The target is a winged helix-turn-helix domain-containing protein from a Planctomycetaceae bacterium.

Target sequence: MSHEPEDTPPESPAGHHISIGLAAGEIWEYLKEHGPATQTRLTRELNLPRDLVLQGIGWLAREEKLVFREVRRSRLIELA

Starting nanobody, numbered sequentially along the chain: EVQLVESGGGLVQAGGSLRLSCVASGITISGNLLAWYRQPPGNERDWVATIGSRHTLYADSVKGRFTVSRDNAKNTLYLQMNSLEPEDTATYYCWDHNNKIWGQGTLVTVSS

Co-folded model of the target and the binder:
């Protein structure tokens, strides 16, 4: 039997965009303050859901605010 | 047992104020990305406000009238609603992005 009493409906379209923008802002602030980081480190240090961190990175990348560097087995994300 | 429980809703005259609470149990919401949504009768669930660790954002329709805050010691998210309008009538829900969980909702009715 399901333990979750309510549905897990998707965020409204407006709310979804806002959440992504807020995540992008928090990522940008982190990179400004602490320098390059992996996606995993951003997720952990910002205490954000992994999917939202990826969406925020995409937002910043689309705005040409990021540089990605491949270092051995890791992708470092840093401000452009 | 993980849940978010809203309270503080009720009937209020236009121009009045209410403070909603969202208490978490079975999880901690301290530091999480949290939001308030509302669903007017017969309508879609609309975004109201989101609070993160460093940023707070509001829908244009509530800016200057609503304030979101949290009390980490009480594991509680708040929504202070001032200058209420009939258009604010809705069931208000809290949302925890980190745990992917909705509250049960609390009804706010604003009469003119």
């Amino acid at each position: 039997m399901s333990h979750e009493p309510e549905d897990t409906p998707p965020e409204s379209p407006a709310g979804h965009h806002i959440s992504i923008g807020l995540a992008a802002g928090e990522i940008w602030e982190y990179l400004k303050e602490h320098g390059p980081a992996t996606q995993t480190r951003l997720t952990r240090e910002l205490n954000l859901p992994r999917d939202l961190v990826l969406q925020g990175i995409g937002w910043l990348a689309r705005e040409e605010k990021l540089v990605f560097r491949e270092v051995r087995r890791s992708r470092l994300i840093e401000l452009a | 047992e993980v849940q978010l429980v809203e309270s503080g809703g009720g009937l209020v005259q236009a121009g009045g104020s209410l403070r909603l609470s969202c208490v978490a149990s079975g999880i901690t919401i301290s530091g999480n990305l949290l939001a308030w949504y509302r669903q007017p009768p017969g309508n879609e669930r609309d975004w109201v406000a989101t609070i993160g660790s460093r940023h707070t954002l509001y829908a244009d329709s509530v800016k200057g009238r609503f304030t979101v805050s949290r009390d980490n010691a009480k594991n509680t998210l708040y929504l202070q609603m001032n200058s209420l309008e009939p258009e604010d009538t809705a069931t208000y829900y809290c949302w925890d992005h980190n745990n992917k969980i909705w509250g049960q909702g609390t009804l706010v009715t604003v009469s003119s």

Every structure and outcome here is a computed prediction, and none has been tested by experiment.

Do S30D and K100Y strengthen the nanobody's binding to the target?

Result: No, predicted binding gets weaker. In the starting design, S30 in CDR1 only grazes target N47, while K100 in CDR3 forms a salt bridge with target D51. Tyrosine cannot supply that positive charge, which may matter, but the model finds no reliable pose to separate the edits. The starting design remains the parent.

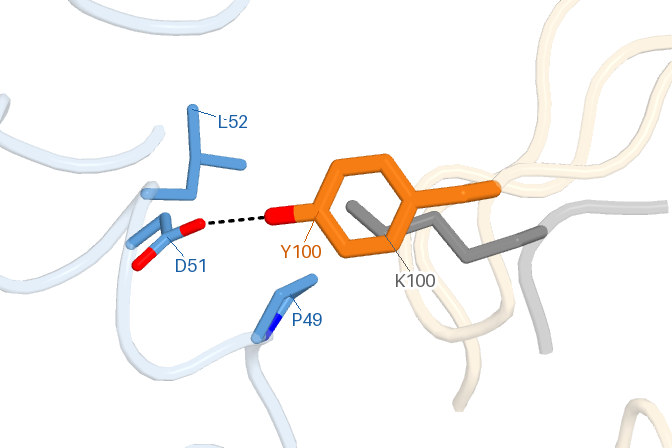
K100Y near target P49, D51 and L52, with the old side chain gray, the new one orange and target residues blue. Only one of the repeated predictions is pictured each time, with dashes for its possible hydrogen bonds; the text follows the consensus of the predictions, so the two can differ.

Which way does binding move with L33Q and N98D?

Result: Downward, by prediction. L33 in CDR1 rests against target L22 and L48, and N98 in CDR3 hydrogen-bonds to the backbone of target N47. Glutamine brings a polar group to a greasy patch, and aspartate lacks asparagine's hydrogen-bond donor. Either could hurt, though the variant cannot be placed with confidence. Neither edit is kept.

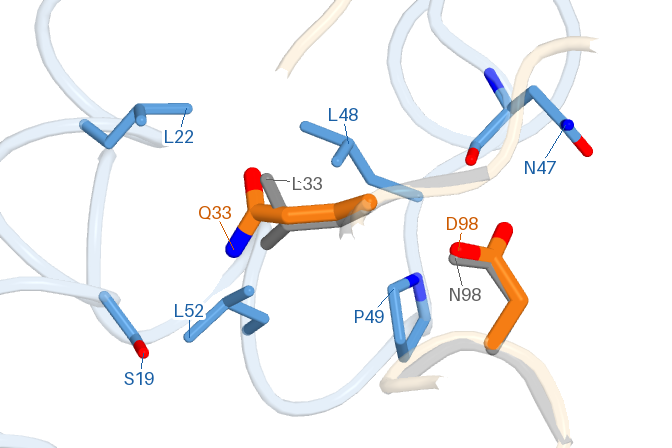
L33Q and N98D, laid onto the parent's pose, near target L22, N47, L48 and P49.

Are R54N and H55N, both in CDR2, bad news for binding?

Result: Neither good nor bad, as predicted binding is about the same. N54 gives up arginine's salt bridge with target E33 and leans on target E29. N55 still touches target L22 and gains hydrogen bonds to target E26, while binder K100 loses its bridge to target D51. The new hydrogen bonds may offset the lost charge pairs. The parent stays.

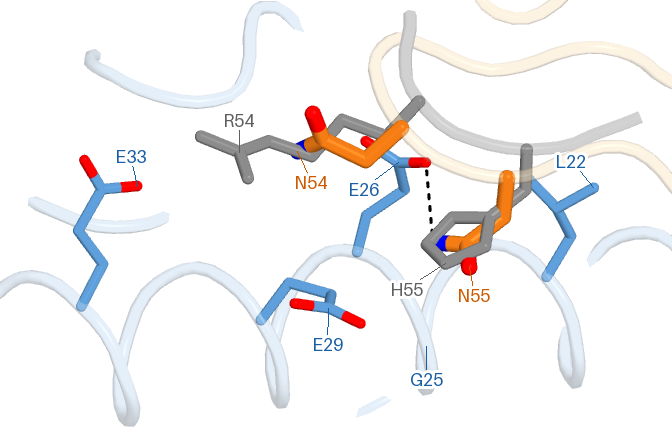
R54N and H55N beside target L22, E26, E29 and E33.

Does pairing H55R with L57V in CDR2 strengthen binding?

Result: Yes, modelled binding is stronger. R55 keeps histidine's contact with target L22 but not with E26, and the smaller V57 covers target I18 and L22 as leucine did. Binder R54 settles against target E26, while binder L33 eases off target L22. The contacts do not clearly explain the gain, although added positive charge may suit the nearby glutamates. This design becomes the parent.

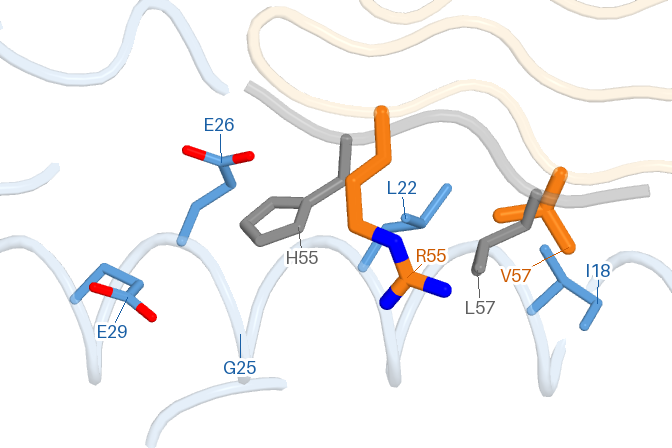
H55R and L57V near target I18, L22, E26 and E29.

In which direction do L33Y and K100P shift binding?

Result: Predicted binding deteriorates. L33 sits loosely by target S19, L22 and L52, where tyrosine may be too bulky. Proline removes K100's salt bridge with target D51 and constrains the CDR3 backbone. With no dependable pose, these remain possible causes only, and both edits are dropped.

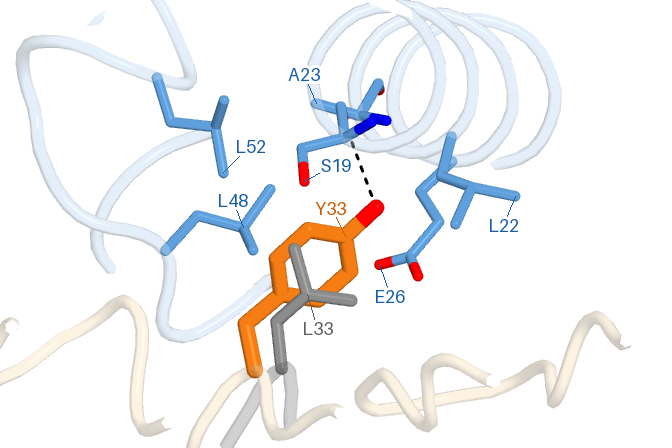
L33Y among target S19, L22, A23, E26, L48 and L52.

Is it bad news to make H97L and K100R in CDR3?

Result: No, the prediction is good news. L97 gives up histidine's hydrogen bonds to target E11 and S19 but still rests on S19. R100 preserves the salt bridge with target D51 and also lies against target P49. Binder L33 gains contact with target L22, A23 and E26, although binder G31 and R54 lose links to target N47 and E26, respectively. Closer packing may outweigh the lost polar contacts. Both edits pass into the new parent.

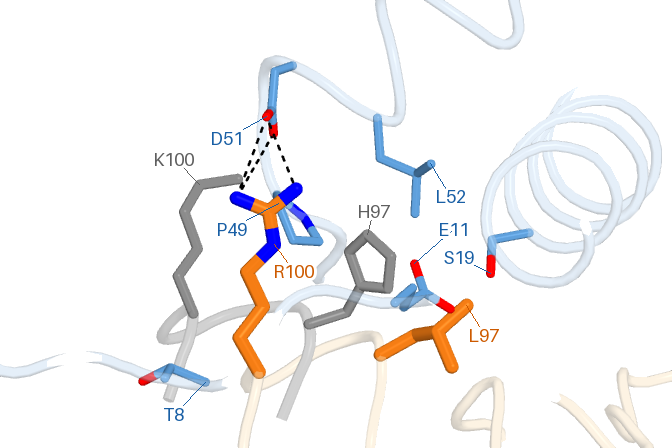
H97L and K100R near target E11, S19, P49 and D51.

Do R54Y and R55L make binding stronger?

Result: No, computed binding stays about the same. Y54 trades arginine's salt bridge with target E29 for a spread across target E26, E29, Y30 and L46, plus a hydrogen bond to E33. L55 holds on to target L22 and reaches G25 and E29. However, binder L33 withdraws from target A23 and E26, and binder W47 from target G15, so gains and losses may cancel. The parent is unchanged.

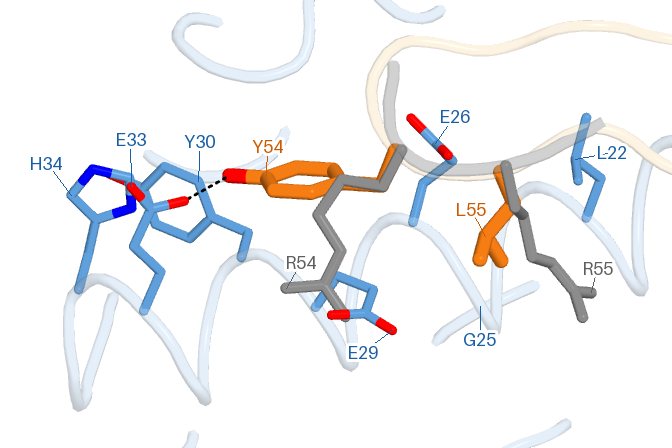
R54Y and R55L, with the parent laid onto the new pose, near target L22, E26, E29, Y30 and E33.

Where does binding go with R54G and L97H?

Result: Sharply downward, in the prediction. Glycine removes R54's salt bridge with target E29 and may loosen CDR2, while histidine replaces the leucine resting on target S19 with a polar ring. No convincing pose emerges, so the loss cannot be assigned to either edit. Both are discarded.

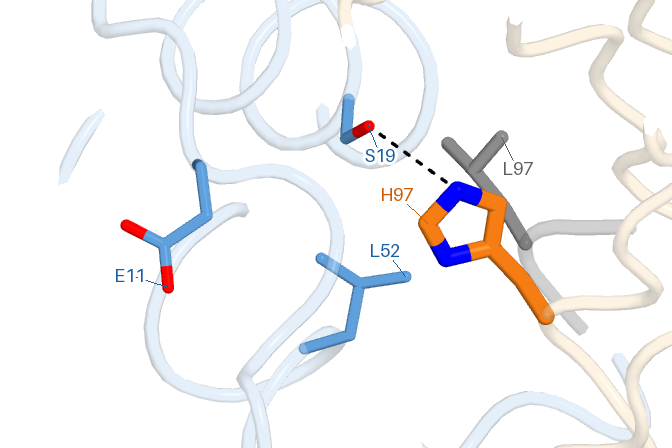
L97H near target E11, S19 and L52.

Does L97H together with N98Y spell trouble for binding?

Result: Yes, predicted binding is much weaker. H97 recovers its hydrogen bonds to target E11 and S19. Y98 lies on target L48 and P49 but loses asparagine's bond to the N47 backbone. The pose shifts, and binder L33 and R100 shed packing contacts. Both returns to H97 fare badly, which hints that leucine suits this position, although each comes with a second edit. The parent stays.

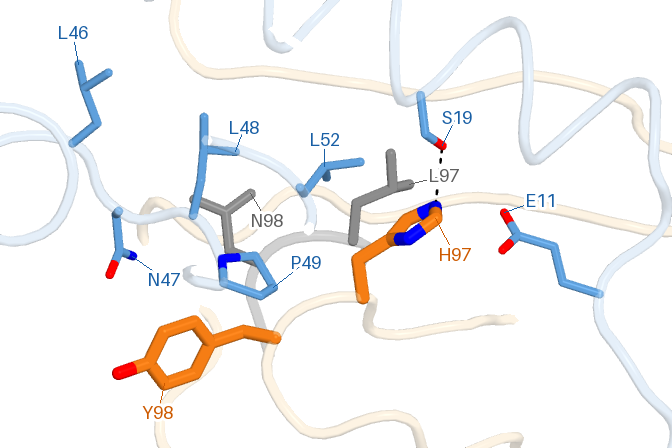
L97H and N98Y near target E11, S19, N47, L48 and P49.

Can T50L and R54Y in CDR2 strengthen binding?

Result: No, binding is expected to weaken. L50 extends threonine's contact with target L22 to I18 and S19, and Y54 again exchanges the salt bridge with target E29 for broad packing. The pose moves, binder S53 loses its hydrogen bond to target E26, and binder L33 loses packing. Since R54Y was tolerated alongside R55L, the larger residue at 50 may be displacing the binder, but this is not isolated. Neither edit is kept.

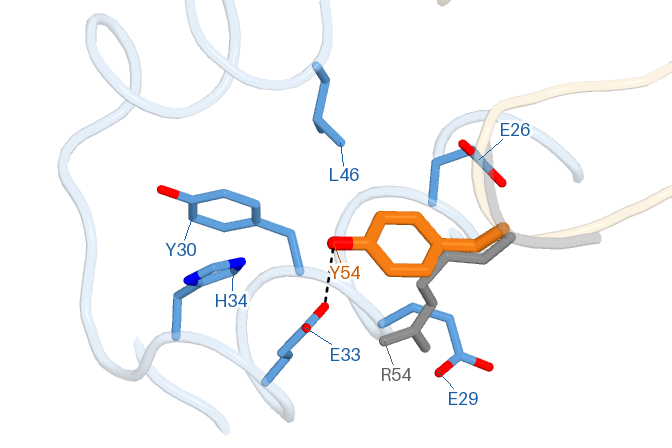
R54Y, with the parent laid onto the new pose, near target E26, E29, Y30 and E33.

What direction does binding take with L33V and R55Y?

Result: Modelled binding falls steeply. The parent's L33 touches target L22, A23, E26 and L48, which the shorter valine may fail to span. Tyrosine replaces the flexible, charged R55 on target L22 with a rigid ring. There is no trustworthy pose to test either explanation, and the parent stands.

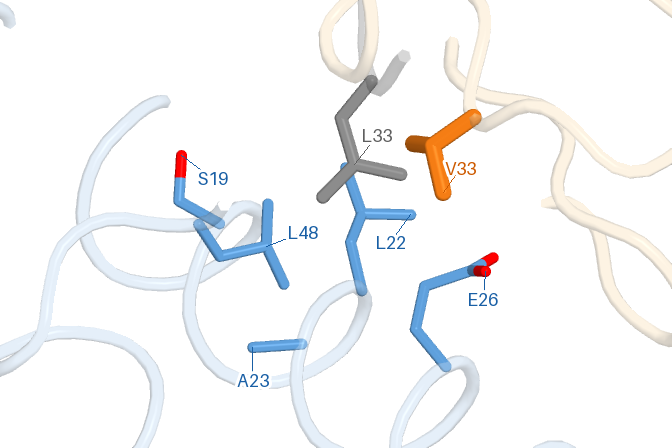
L33V among target S19, L22, A23, E26 and L48.

Are G31L in CDR1 and G52R in CDR2 bad news?

Result: No, they are good news for predicted binding. Neither glycine makes a firm contact in the parent. R52 now lies along target E26 and L48, forms a salt bridge with E26 and hydrogen-bonds to the L46 backbone, plausibly tying the target's helix to its neighboring segment. L31 bonds through its own backbone to target N47. Binder L33 moves from target L22, A23 and E26 toward S19, and binder L97 meets target P49. The pair is carried forward as the new parent.

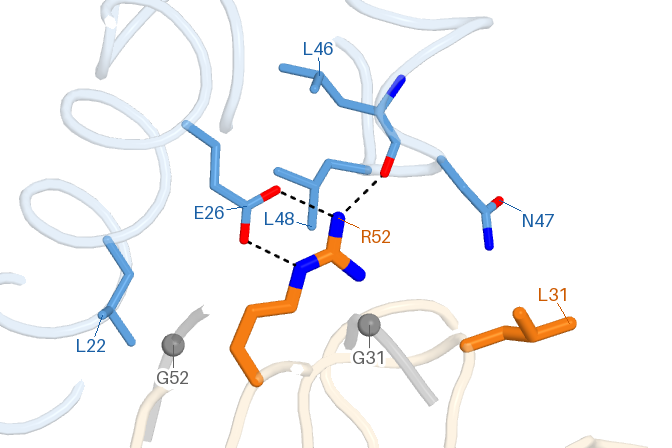
G31L and G52R near target E26, L46, N47 and L48.

Is binding strengthened by R52V and N98K?

Result: No, it is predicted to be far weaker. Valine has neither the reach nor the charge for R52's links to target E26 and L46. Lysine may be too long to reproduce N98's hydrogen bond to the backbone of target N47. The model cannot settle on a pose, and both edits are rejected.

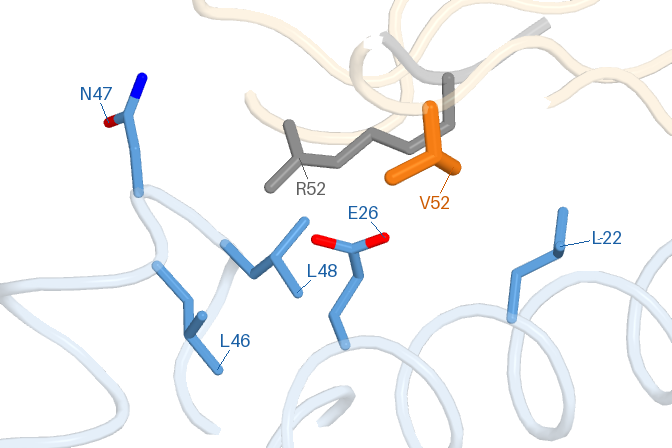
R52V near target L22, E26, L46, N47 and L48.

Which way do L31T and L33T in CDR1 push binding?

Result: A long way down, as modelled. L31 supplies a backbone hydrogen bond to target N47, and L33 touches target S19 and L48. Shorter, more polar threonines could alter the loop's shape and reduce its nonpolar packing, though the pose is too uncertain to tell. The parent is retained.

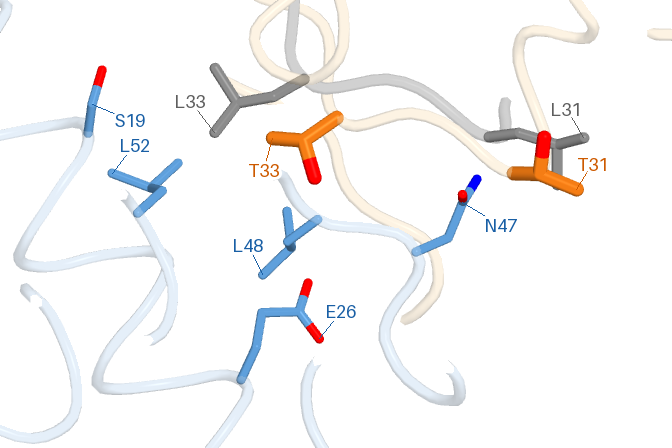
L31T and L33T near target S19, N47, L48 and L52.

Is L31H alone bad news for binding?

Result: Yes, the predicted loss is large. H31 holds no lasting contact with the target, so the backbone hydrogen bond to target N47 disappears, and binder L33 leaves target S19. This edit stands alone, so the side chain at 31 matters even though the bond comes from the backbone, perhaps because it influences how CDR1 sits. The parent keeps L31.

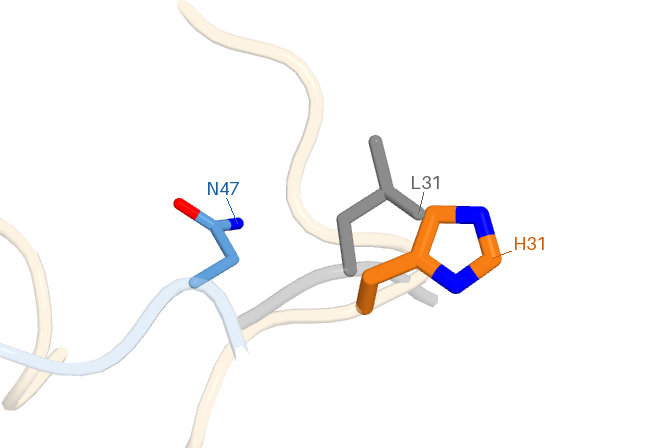
L31H beside target N47.

Do R52G and V57F strengthen binding?

Result: No, computed binding is much weaker. G52 merely brushes target L22, forfeiting arginine's links to target E26, L46 and L48. F57 reaches target L22 as well as I18, and binder L33 returns to target L22 and E26, but the added packing apparently cannot compensate. Losing R52 is a likely cause, though F57 may contribute. Both edits are set aside.

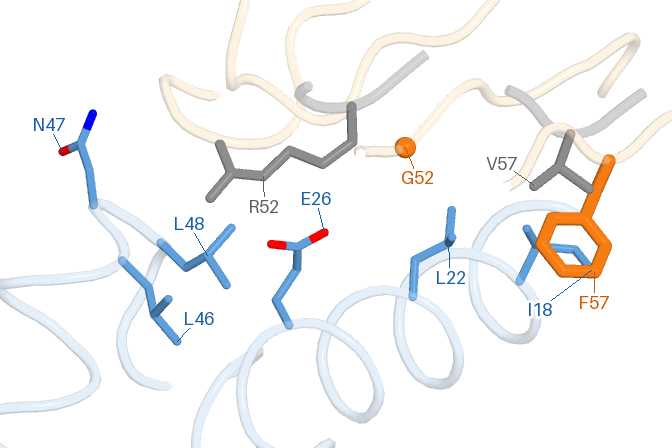
R52G and V57F near target I18, L22, E26, L46 and L48.

In what direction does S53R in CDR2 move binding?

Result: Upward, with predicted binding improving. The parent's S53 has no stable contact, whereas R53 forms a salt bridge with target E26 and a hydrogen bond to the backbone of target L46, joining binder R52 at that site. The gain belongs to this single edit, and probably reflects arginine's ability to serve both a carboxylate and a backbone carbonyl. This design becomes the parent.

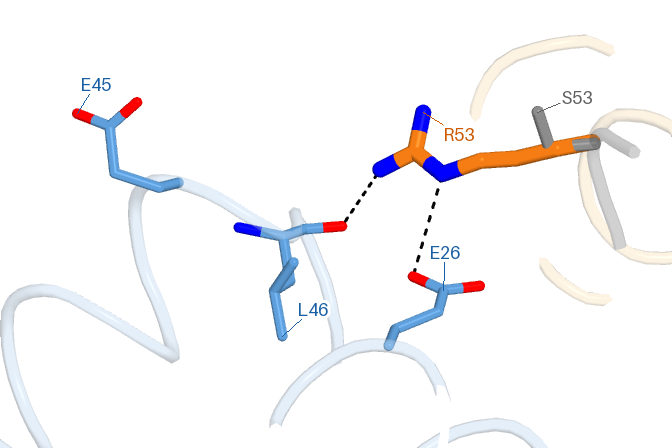
S53R near target E26, E45 and L46.

Would R53E and R55T be bad news for binding?

Result: Yes, predicted binding weakens. E53 loses arginine's bonds and puts a negative charge close to target E26. T55 hardly reaches target L22 and lacks the salt bridge that the parent's R55 makes with target E29. Both changes fit the inference that this acidic face favors positive charge. The parent stays.

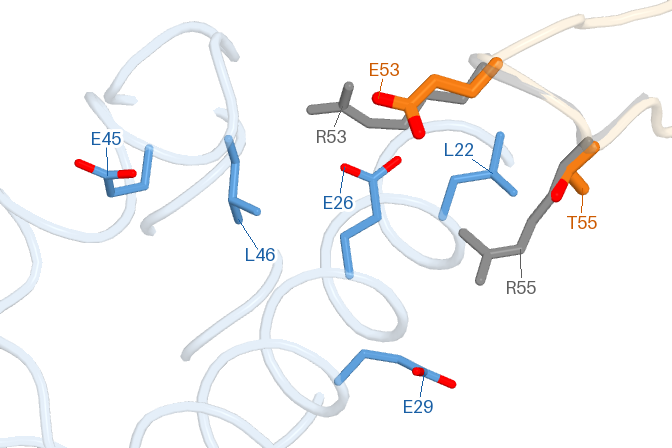
R53E and R55T near target L22, E26, E29 and L46.

Do R55F and V57F give stronger binding?

Result: No, modelled binding gets weaker. F55 finds no consistent contact, giving up arginine's hold on target L22 and E29. F57 again covers target I18 and L22, but binder L31 loses its hydrogen bond to target N47. Extra aromatic bulk seems a poor trade for these polar links, and neither edit is kept.

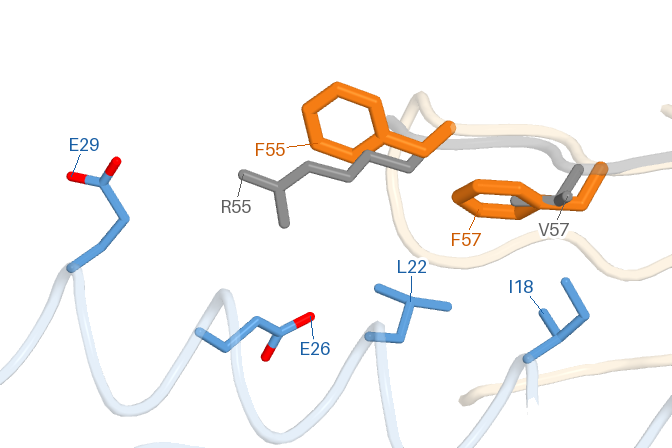
R55F and V57F near target I18, L22, E26 and E29.

The best design overall is the one made by S53R. It carries G31L, G52R, S53R, H55R, L57V, H97L and K100R, has a confidently modelled interface, and is predicted to bind far better than the start.

Final sequence: EVQLVESGGGLVQAGGSLRLSCVASGITISLNLLAWYRQPPGNERDWVATIRRRRTVYADSVKGRFTVSRDNAKNTLYLQMNSLEPEDTATYYCWDLNNRIWGQGTLVTVSS

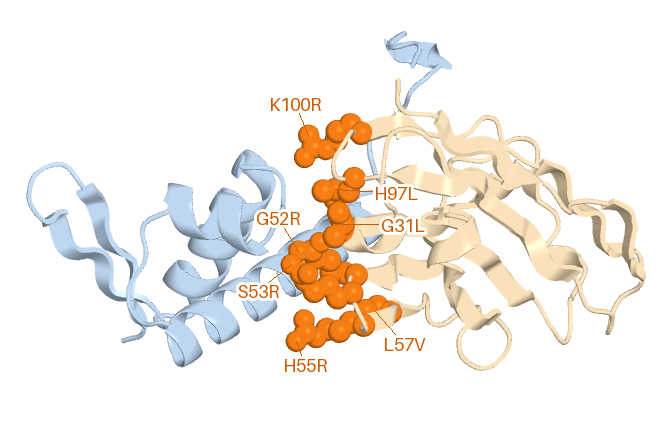
The whole final complex, with the target pale blue, the binder pale orange and side chains that differ from the start as orange spheres.

What does this target want from a binder?

The predictions favor long, positively charged side chains facing its acidic residues. Binder R52 and R53 pair with target E26 and the L46 backbone, R55 with target E29, and R100 with target D51. The evidence is cleanest for R53. Positions 54 and 55 tolerated some neutral replacements in earlier parents.

They also favor moderately sized nonpolar residues alongside these charges: binder L33 on target S19, L97 on target P49 and L52, and V57, with the small T50, on target I18. Binder L31 and N98 hold target N47 through hydrogen bonds. Binder Y37, R45, W47, W95 and W102 cover the target's N-terminal stretch from T8 to I18, though no edit tests them.

The predictions argue against histidine at 31, an acid facing target E26, and removing R52 or the positive charge at 100. Designs that replace L33 or N98, restore H97, or enlarge positions 50 or 57 also fare worse. Apart from L31H, these warnings come from paired edits, so each residue's share remains uncertain.